# Mutating a minibinder against an anti-sigma factor antagonist

The target is an anti-sigma factor antagonist from Terriglobia.

Target sequence: MSVEAKQLDSGIGVVTIAGRLALGGETERLDAAIKGMLAKDVKTFVLDISGLDYVDSSGIGMLVSCLTNAKKAGGELKLVGANPRIKRIFSMTGVDSIMSMYGTMAEATA

Starting binder sequence: SEEEEELAELKKKLYRKMFKSILKFANKNYPEEVREEVREKYEEFIENAPESTPEEQFEKVAEGLKILEEAEQ

Co-folded model of the target and the binder:
């Protein structure tokens, strides 16, 4: 289980999530990472979810919260690397209607 | 606070987009009975939205999604 964050030279915040995004430590770590980078004036975020295997409604709610925090700061939040199962979940829940999704990090950071 | 109210309104806008997407998904992929059930939930969501909290709105979105999940059985 991991949530890792780094800032690119361009000023984009990259957050990498592996394993699960569900109620508990994972959602709290994501929230803390986004808020920490916002405090450093990072406003555009790319979430690398290529290692994400599971998401529940709490995880989806946290994604919306992170998106709203980024938008409030004048930025945005993008998703990269969702596997086919996660893509289907995001299509059914409408996450793909509110967040930009990309296949590669290069596409998300271009 | 004013900041909290702005975030709540943004969440509500996003939840409305999400529910519209759920309804569109149902119309494209499911039989008429399922479509009507999701539509009824969407109409209830819209009618109640002005007085709903973001948490209540997300619960309604989840109810719409549950209809689709049960239809897959």
């Amino acid at each position: 289980m991991s949530v890792e964050a780094k800032q690119l030279d361009s000023g984009i915040g990259v957050v990498t999530i592996a394993g699960r995004l569900a109620l508990g430590g994972e959602t709290e770590r994501l929230d803390a990472a986004i808020k920490g980078m916002l405090a450093k004036d990072v406003k555009t975020f790319v979430l690398d979810i290529s290692g994400l295997d599971y998401v529940d409604s709490s995880g989806i709610g946290m994604l919306v919260s992170c998106l709203t925090n980024a938008k409030k700061a004048g930025g945005e939040l993008k998703l990269v690397g969702a596997n086919p199962r996660i893509k289907r979940i995001f299509s059914m829940t409408g996450v793909d209607s509110i967040m930009s999704m990309y296949g590669t990090m290069a596409e998300a950071t271009a | 606070s004013e900041e909290e109210e702005e975030l709540a309104e943004l969440k509500k806008k996003l939840y409305r987009k999400m529910f519209k997407s759920i309804l569109k998904f149902a119309n494209k992929n499911y039989p008429e009975e399922v479509r009507e059930e999701v539509r009824e939930k969407y109409e209830e969501f819209i009618e109640n939205a002005p007085e709903s909290t973001p948490e209540e709105q997300f619960e309604k979105v989840a109810e719409g999604l549950k209809i689709l999940e049960e239809a897959e059985q």

All structures and effects on binding here are a prediction model's estimates, not measurements.

## Trial 1: L14I and K60I

Binder L14, in helix 1, packs against target V64, L67 and I98, while binder K60, in helix 3, has no steady target contact. Together, L14I and K60I are predicted to favor binding strongly, and this variant becomes the template, the design on which further mutations are made.

I14 keeps V64 and I98, and I60 stays off the target. Binder S21 gains hydrogen bonds to the backbone of target S91, M92 and G94, although binder K17 and I22 lose their packing. Branched isoleucine may reseat the helix, but neither mutation can be credited alone.

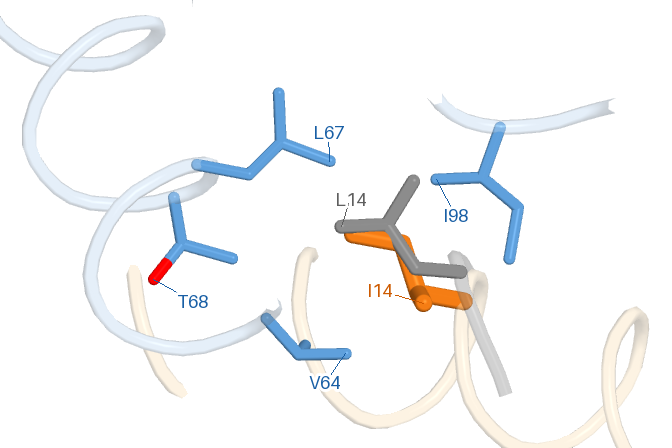
L14I near target V64, L67, T68 and I98, with the old side chain gray, the new one orange and target residues blue. Dashes in these pictures mark polar contacts in a single prediction; a bond that most other predictions lack is treated as absent in the text.

## Trial 2: A62I

Binder A62, in helix 3, grazes target S57. In the A62I variant, predicted recognition of the target is poorer than in the template.

I62 packs on S57 and binder I22 regains target T93, but the S21 hydrogen bonds vanish. The added bulk may nudge the binder out of position. A62 stays.

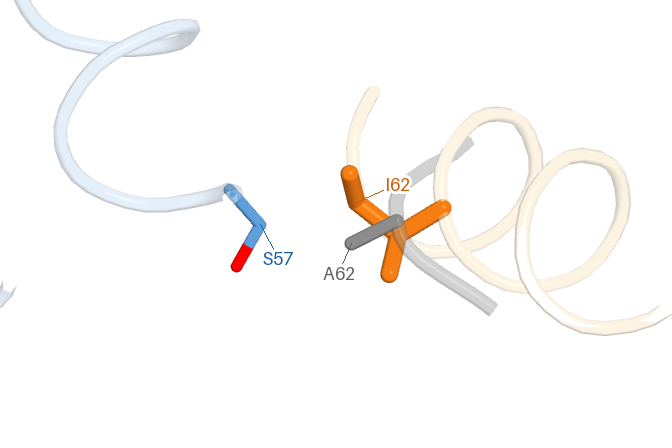
A62I beside target S57.

## Trial 3: E3S

Binder E3, near the start of helix 1, rests against target K72. With E3S, the binder is expected to bind about as before.

The shorter serine hardly reaches K72, suggesting that this peripheral contact contributes little. The template is unchanged.

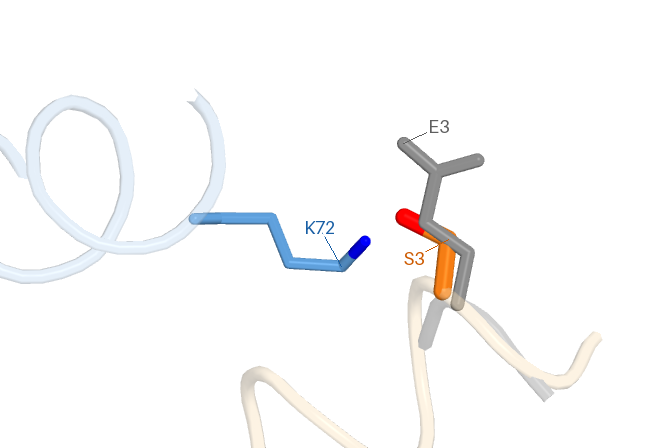
E3S beside target K72.

## Trial 4: K11S and F25H

In helix 1, binder K11 lies against target S65 and T68, and binder F25 against target R88, S91 and M92. The predicted change for K11S with F25H is a large decrease in binding.

S11 only brushes T68, and H25 keeps just M92. Binder I14 and M18 also lose target V64. Smaller, polar replacements may loosen the helix's hydrophobic packing despite new contacts elsewhere. Neither is kept.

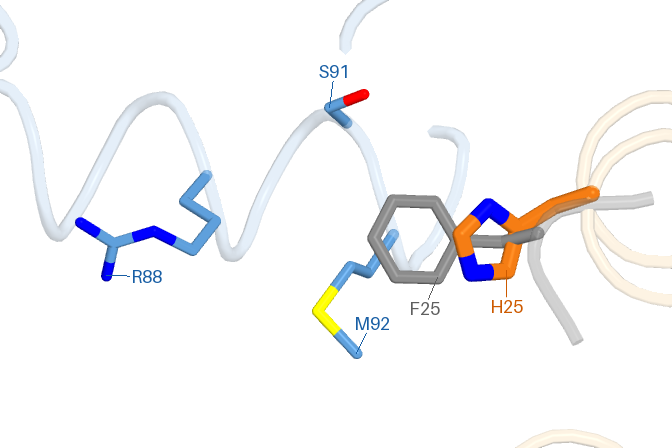
F25H near target R88, S91 and M92.

## Trial 5: Y15T

Binder Y15, in helix 1, packs on target V64. Following Y15T, the modelled complex shows impaired binding.

Threonine makes no steady contact, and binder F25 loses target S91. The tyrosine ring probably covers a hydrophobic surface that threonine cannot reach, and it stays.

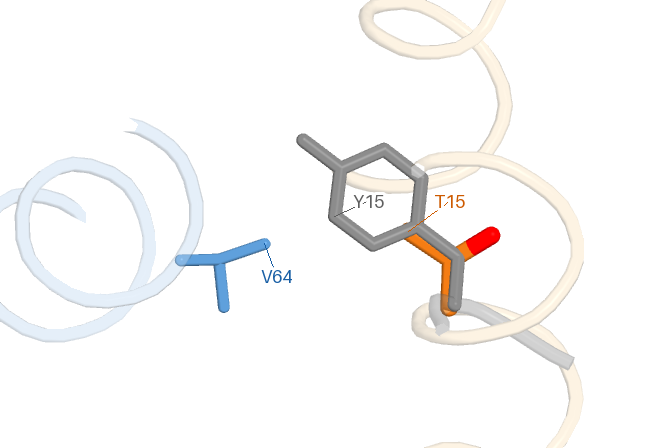
Y15T beside target V64.

## Trial 6: E3Q, L68R and E72M

Binder E3 touches target K72. In helix 3, binder L68 packs on target M92, and binder E72 forms a salt bridge with target R88. With E3Q, L68R and E72M in place, the binder is predicted to underperform the template by far.

No reliable pose emerges. Arginine may suit neither hydrophobic M92 nor positive R88, but the mutations cannot be separated, and all are dropped.

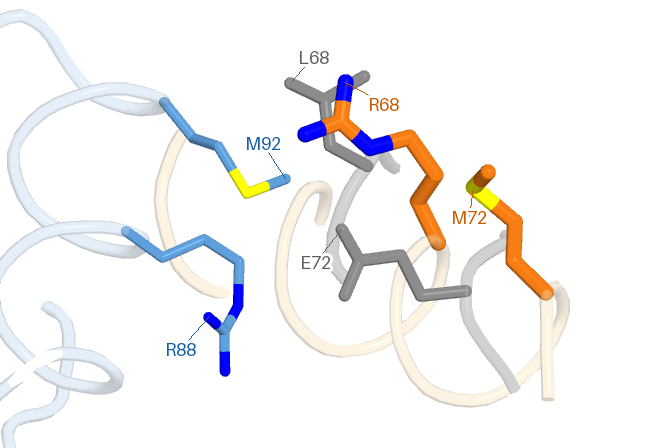
E72M and L68R near target R88 and M92.

## Trial 7: I14M

Binder I14 sits against target V64 and I98. I14M is predicted to disfavor binding.

M14 also reaches L67, and binder K17 and I22 regain their packing, but the S21 hydrogen bonds disappear. This resembles the starting arrangement with leucine, suggesting that branching near the backbone matters more here than reach. I14 stays.

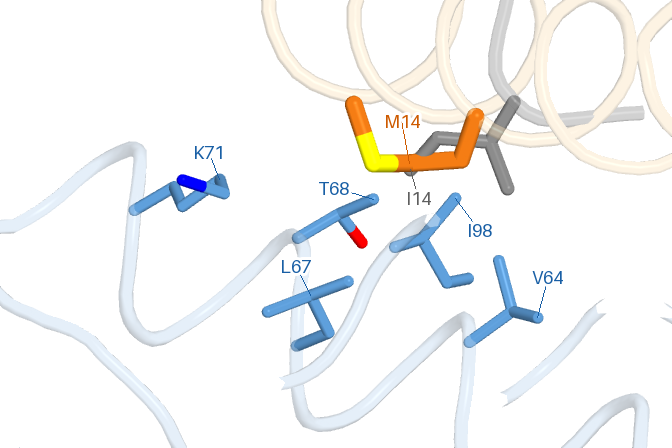
I14M among target V64, L67, T68, K71 and I98.

## Trial 8: E72V

Binder E72 pairs with target R88. In the E72V variant, computed recognition of the target is about equal to the template's.

Valine has no steady target contact, and binder F25 loses target S91. The salt bridge seems dispensable, perhaps because water competes for both charges. The template keeps E72.

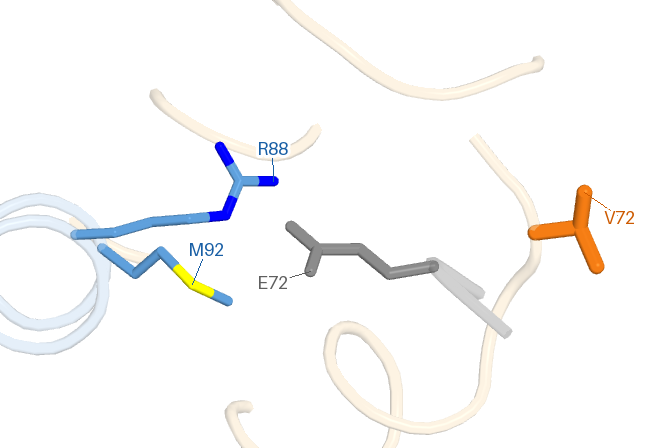
E72V near target R88 and M92.

## Trial 9: E6W and L68M

Binder E6, in helix 1, skims target K72, and binder L68 packs on target M92. With E6W and L68M, the binder is expected to bind more loosely.

W6 lies against target K71 and K72, M68 retains M92, and binder K17 engages target S97 and I98. The S21 hydrogen bonds are lost again, so the added contacts may come at the cost of overall fit. Both mutations are dropped.

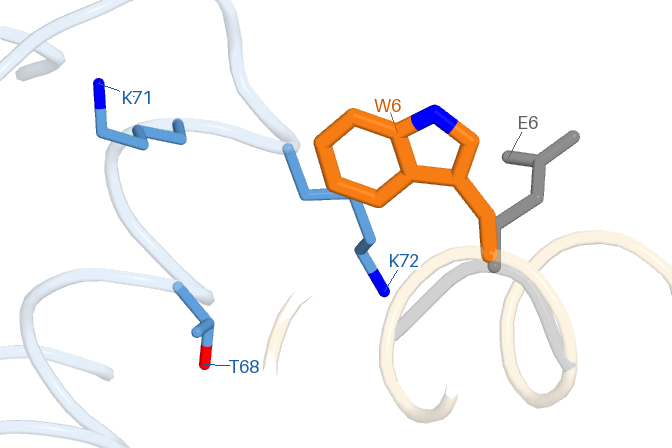
E6W near target T68, K71 and K72.

## Trial 10: L7Q and F25T

Binder L7, in helix 1, packs on target T68 and K72, and binder F25 on target R88, S91 and M92. For L7Q with F25T, the predicted change in binding is essentially none.

Q7 hydrogen-bonds to target T68 and N69, while T25 barely reaches S91 and M92. The new bonds may offset lost packing, or both positions may be tolerant. The template stands.

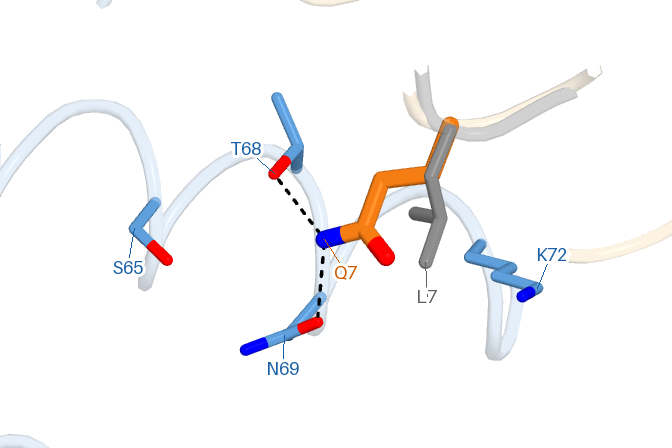
L7Q near target S65, T68, N69 and K72.

## Trial 11: F25L and A62F

Binder F25 covers target R88, S91 and M92, and binder A62 lightly touches target S57. Following F25L and A62F, the modelled complex shows severely impaired binding.

The pose is too uncertain to assign contacts. Since isoleucine at 62 was unfavorable and threonine at 25 was tolerated alongside L7Q, crowding by F62 is the likelier cause. Neither is kept.

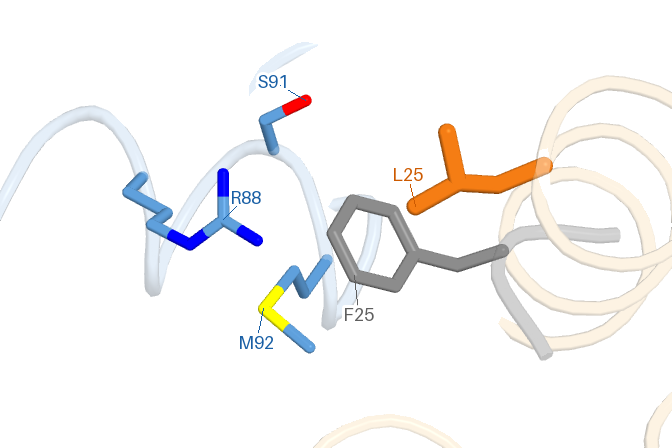
F25L near target R88, S91 and M92.

## Trial 12: E72D

Binder E72 makes its salt bridge with target R88. With E72D in place, the binder is predicted to outperform the template.

D72 preserves the bridge, and binder Y30, in a loop, gains a hydrogen bond to R88. Since losing the bridge cost little, the benefit may come from the shorter acid holding R88 within reach of Y30. This variant becomes the template.

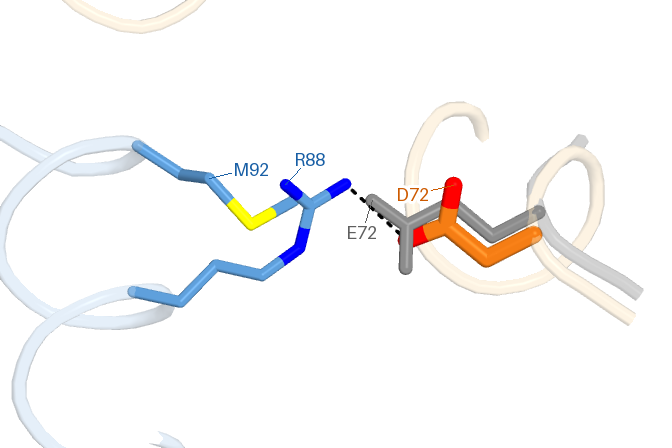
E72D near target R88 and M92.

## Trial 13: L7E

Binder L7 rests on target T68 and K72. L7E has a roughly neutral predicted influence on binding.

E7 hydrogen-bonds to T68 and forms a salt bridge with K72, while binder K11 gains a hydrogen bond to target S65. However, binder E6 loses the bridge it makes to K72 in this template, so one acid may simply replace another. L7 stays.

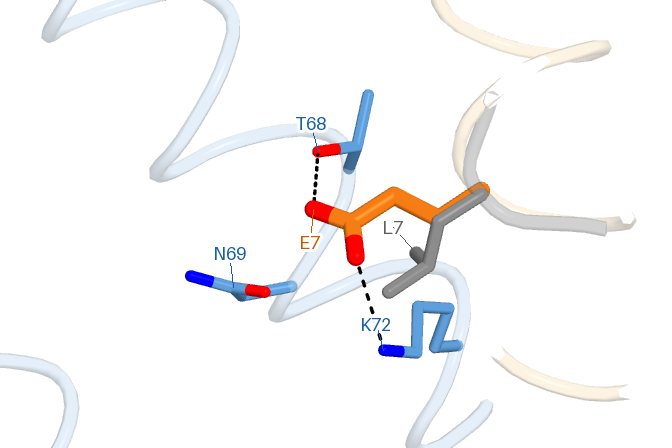
L7E near target T68, N69 and K72.

## Trial 14: Y15I and S21L

Binder Y15 contacts target V64, and binder S21, in helix 1, hydrogen-bonds to the backbone of target S91, M92 and G94. In the variant with Y15I and S21L, predicted recognition is far poorer than in the template.

No dependable pose is found. Leucine lacks serine's hydroxyl and may crowd the target backbone, while isoleucine lacks tyrosine's reach. Either could be responsible, and both are dropped.

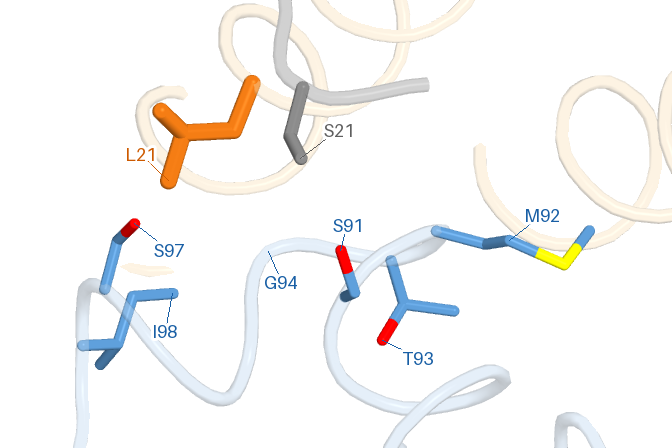
S21L near target S91, M92, T93 and G94.

## Trial 15: E3D, L10I and L65W

In helix 1, binder E3 now only brushes target K72, and binder L10 packs on target T68 and K71. In helix 3, binder L65 packs on target M92 and T93. With E3D, L10I and L65W, the binder is expected to bind more tightly.

D3 takes over the K72 salt bridge from binder E6, I10 adds packing on K72, and W65 extends to target S57 and I60. Binder I14 also gains target L67, though S21 loses its bond to target S91. The broad indole plausibly fills spare space, but its contribution is not isolated. All three enter the template.

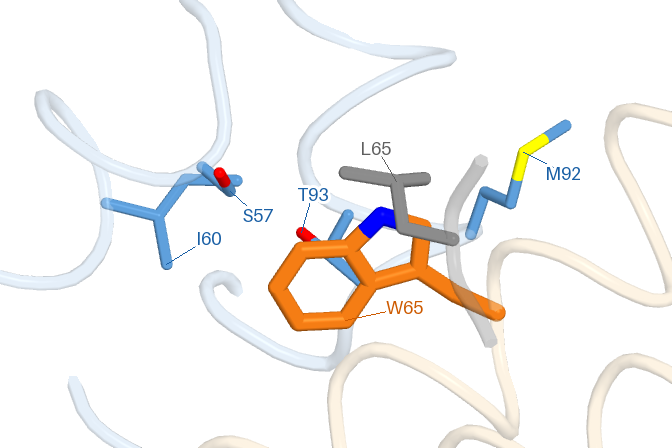
L65W among target S57, I60, M92 and T93.

## Trial 16: L7V, I10Y and F58W

Binder L7 touches target T68 and K72, and binder I10 touches both plus K71. Binder F58, in helix 3, lies on target S57, I60 and G61. The predicted change for L7V, I10Y and F58W is a large decrease in binding.

V7 loses T68, Y10 loses K72, and binder I14 loses target L67. W58 keeps its packing and adds a hydrogen bond to the S57 backbone, and binder S21 gains backbone bonds too. Poorer helix 1 packing may outweigh these gains, though the cause is unresolved. None is kept.

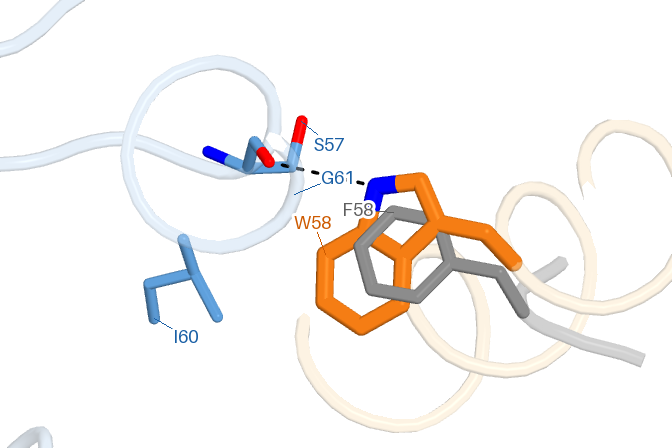
F58W near target S57, I60 and G61.

## Trial 17: Y15R

Binder Y15 still packs on target V64. Following Y15R, the modelled complex shows greatly impaired binding.

The binder shifts, R15 hydrogen-bonds to the backbone of target T93, and binder E6, L7 and I10 lose contacts with target K72 or T68. A charged side chain seems a poor substitute for the ring on V64. Y15 stays.

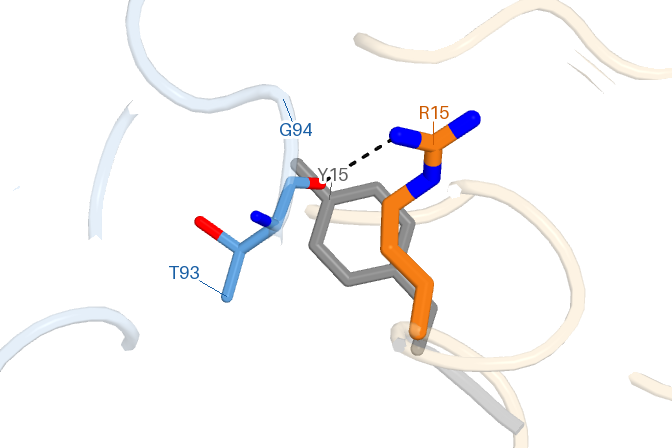
Y15R near target T93 and G94, with the old binder laid onto the new pose.

## What this target wants from a binder

The best design, from trial 15, carries E3D, L10I, L14I, K60I, L65W and E72D. It has a confidently modelled interface and is predicted to bind far better than the start.

Final binder sequence: SEDEEELAEIKKKIYRKMFKSILKFANKNYPEEVREEVREKYEEFIENAPESTPEEQFEIVAEGWKILEEADQ

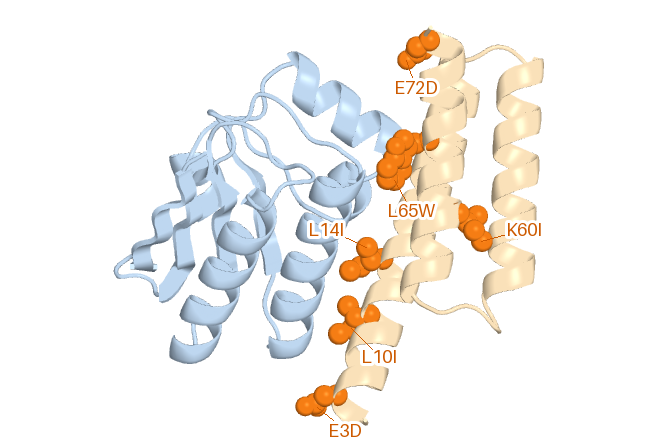
The final complex, with the target pale blue, the binder pale orange and side chains that differ from the start as orange spheres.

The predictions favor a closely fitted hydrophobic center. Binder I14, Y15 and M18 cover the patch around target V64, L67 and I98, with isoleucine preferred at 14 and the aromatic ring at 15. Binder F58, W65 and L68 cover target I60, M92 and T93, with I22 and F25 alongside and little apparent room for more than alanine at 62.

At the edges, the predictions favor a short acid at binder 72, joining Y30 on target R88. Binder D3 and I10 meet target K72, although their benefit was seen only together with W65. Positions 3 and 7 tolerate polar replacements.

The changes to avoid are bulk at binder 62, methionine at 14, and threonine or arginine at 15. Losing all the backbone hydrogen bonds of binder S21 repeatedly accompanies weaker predicted binding, but they are not steady contacts in the final design and may mainly reflect how the helix sits. An added contact appears to help only when the rest of the interface still fits.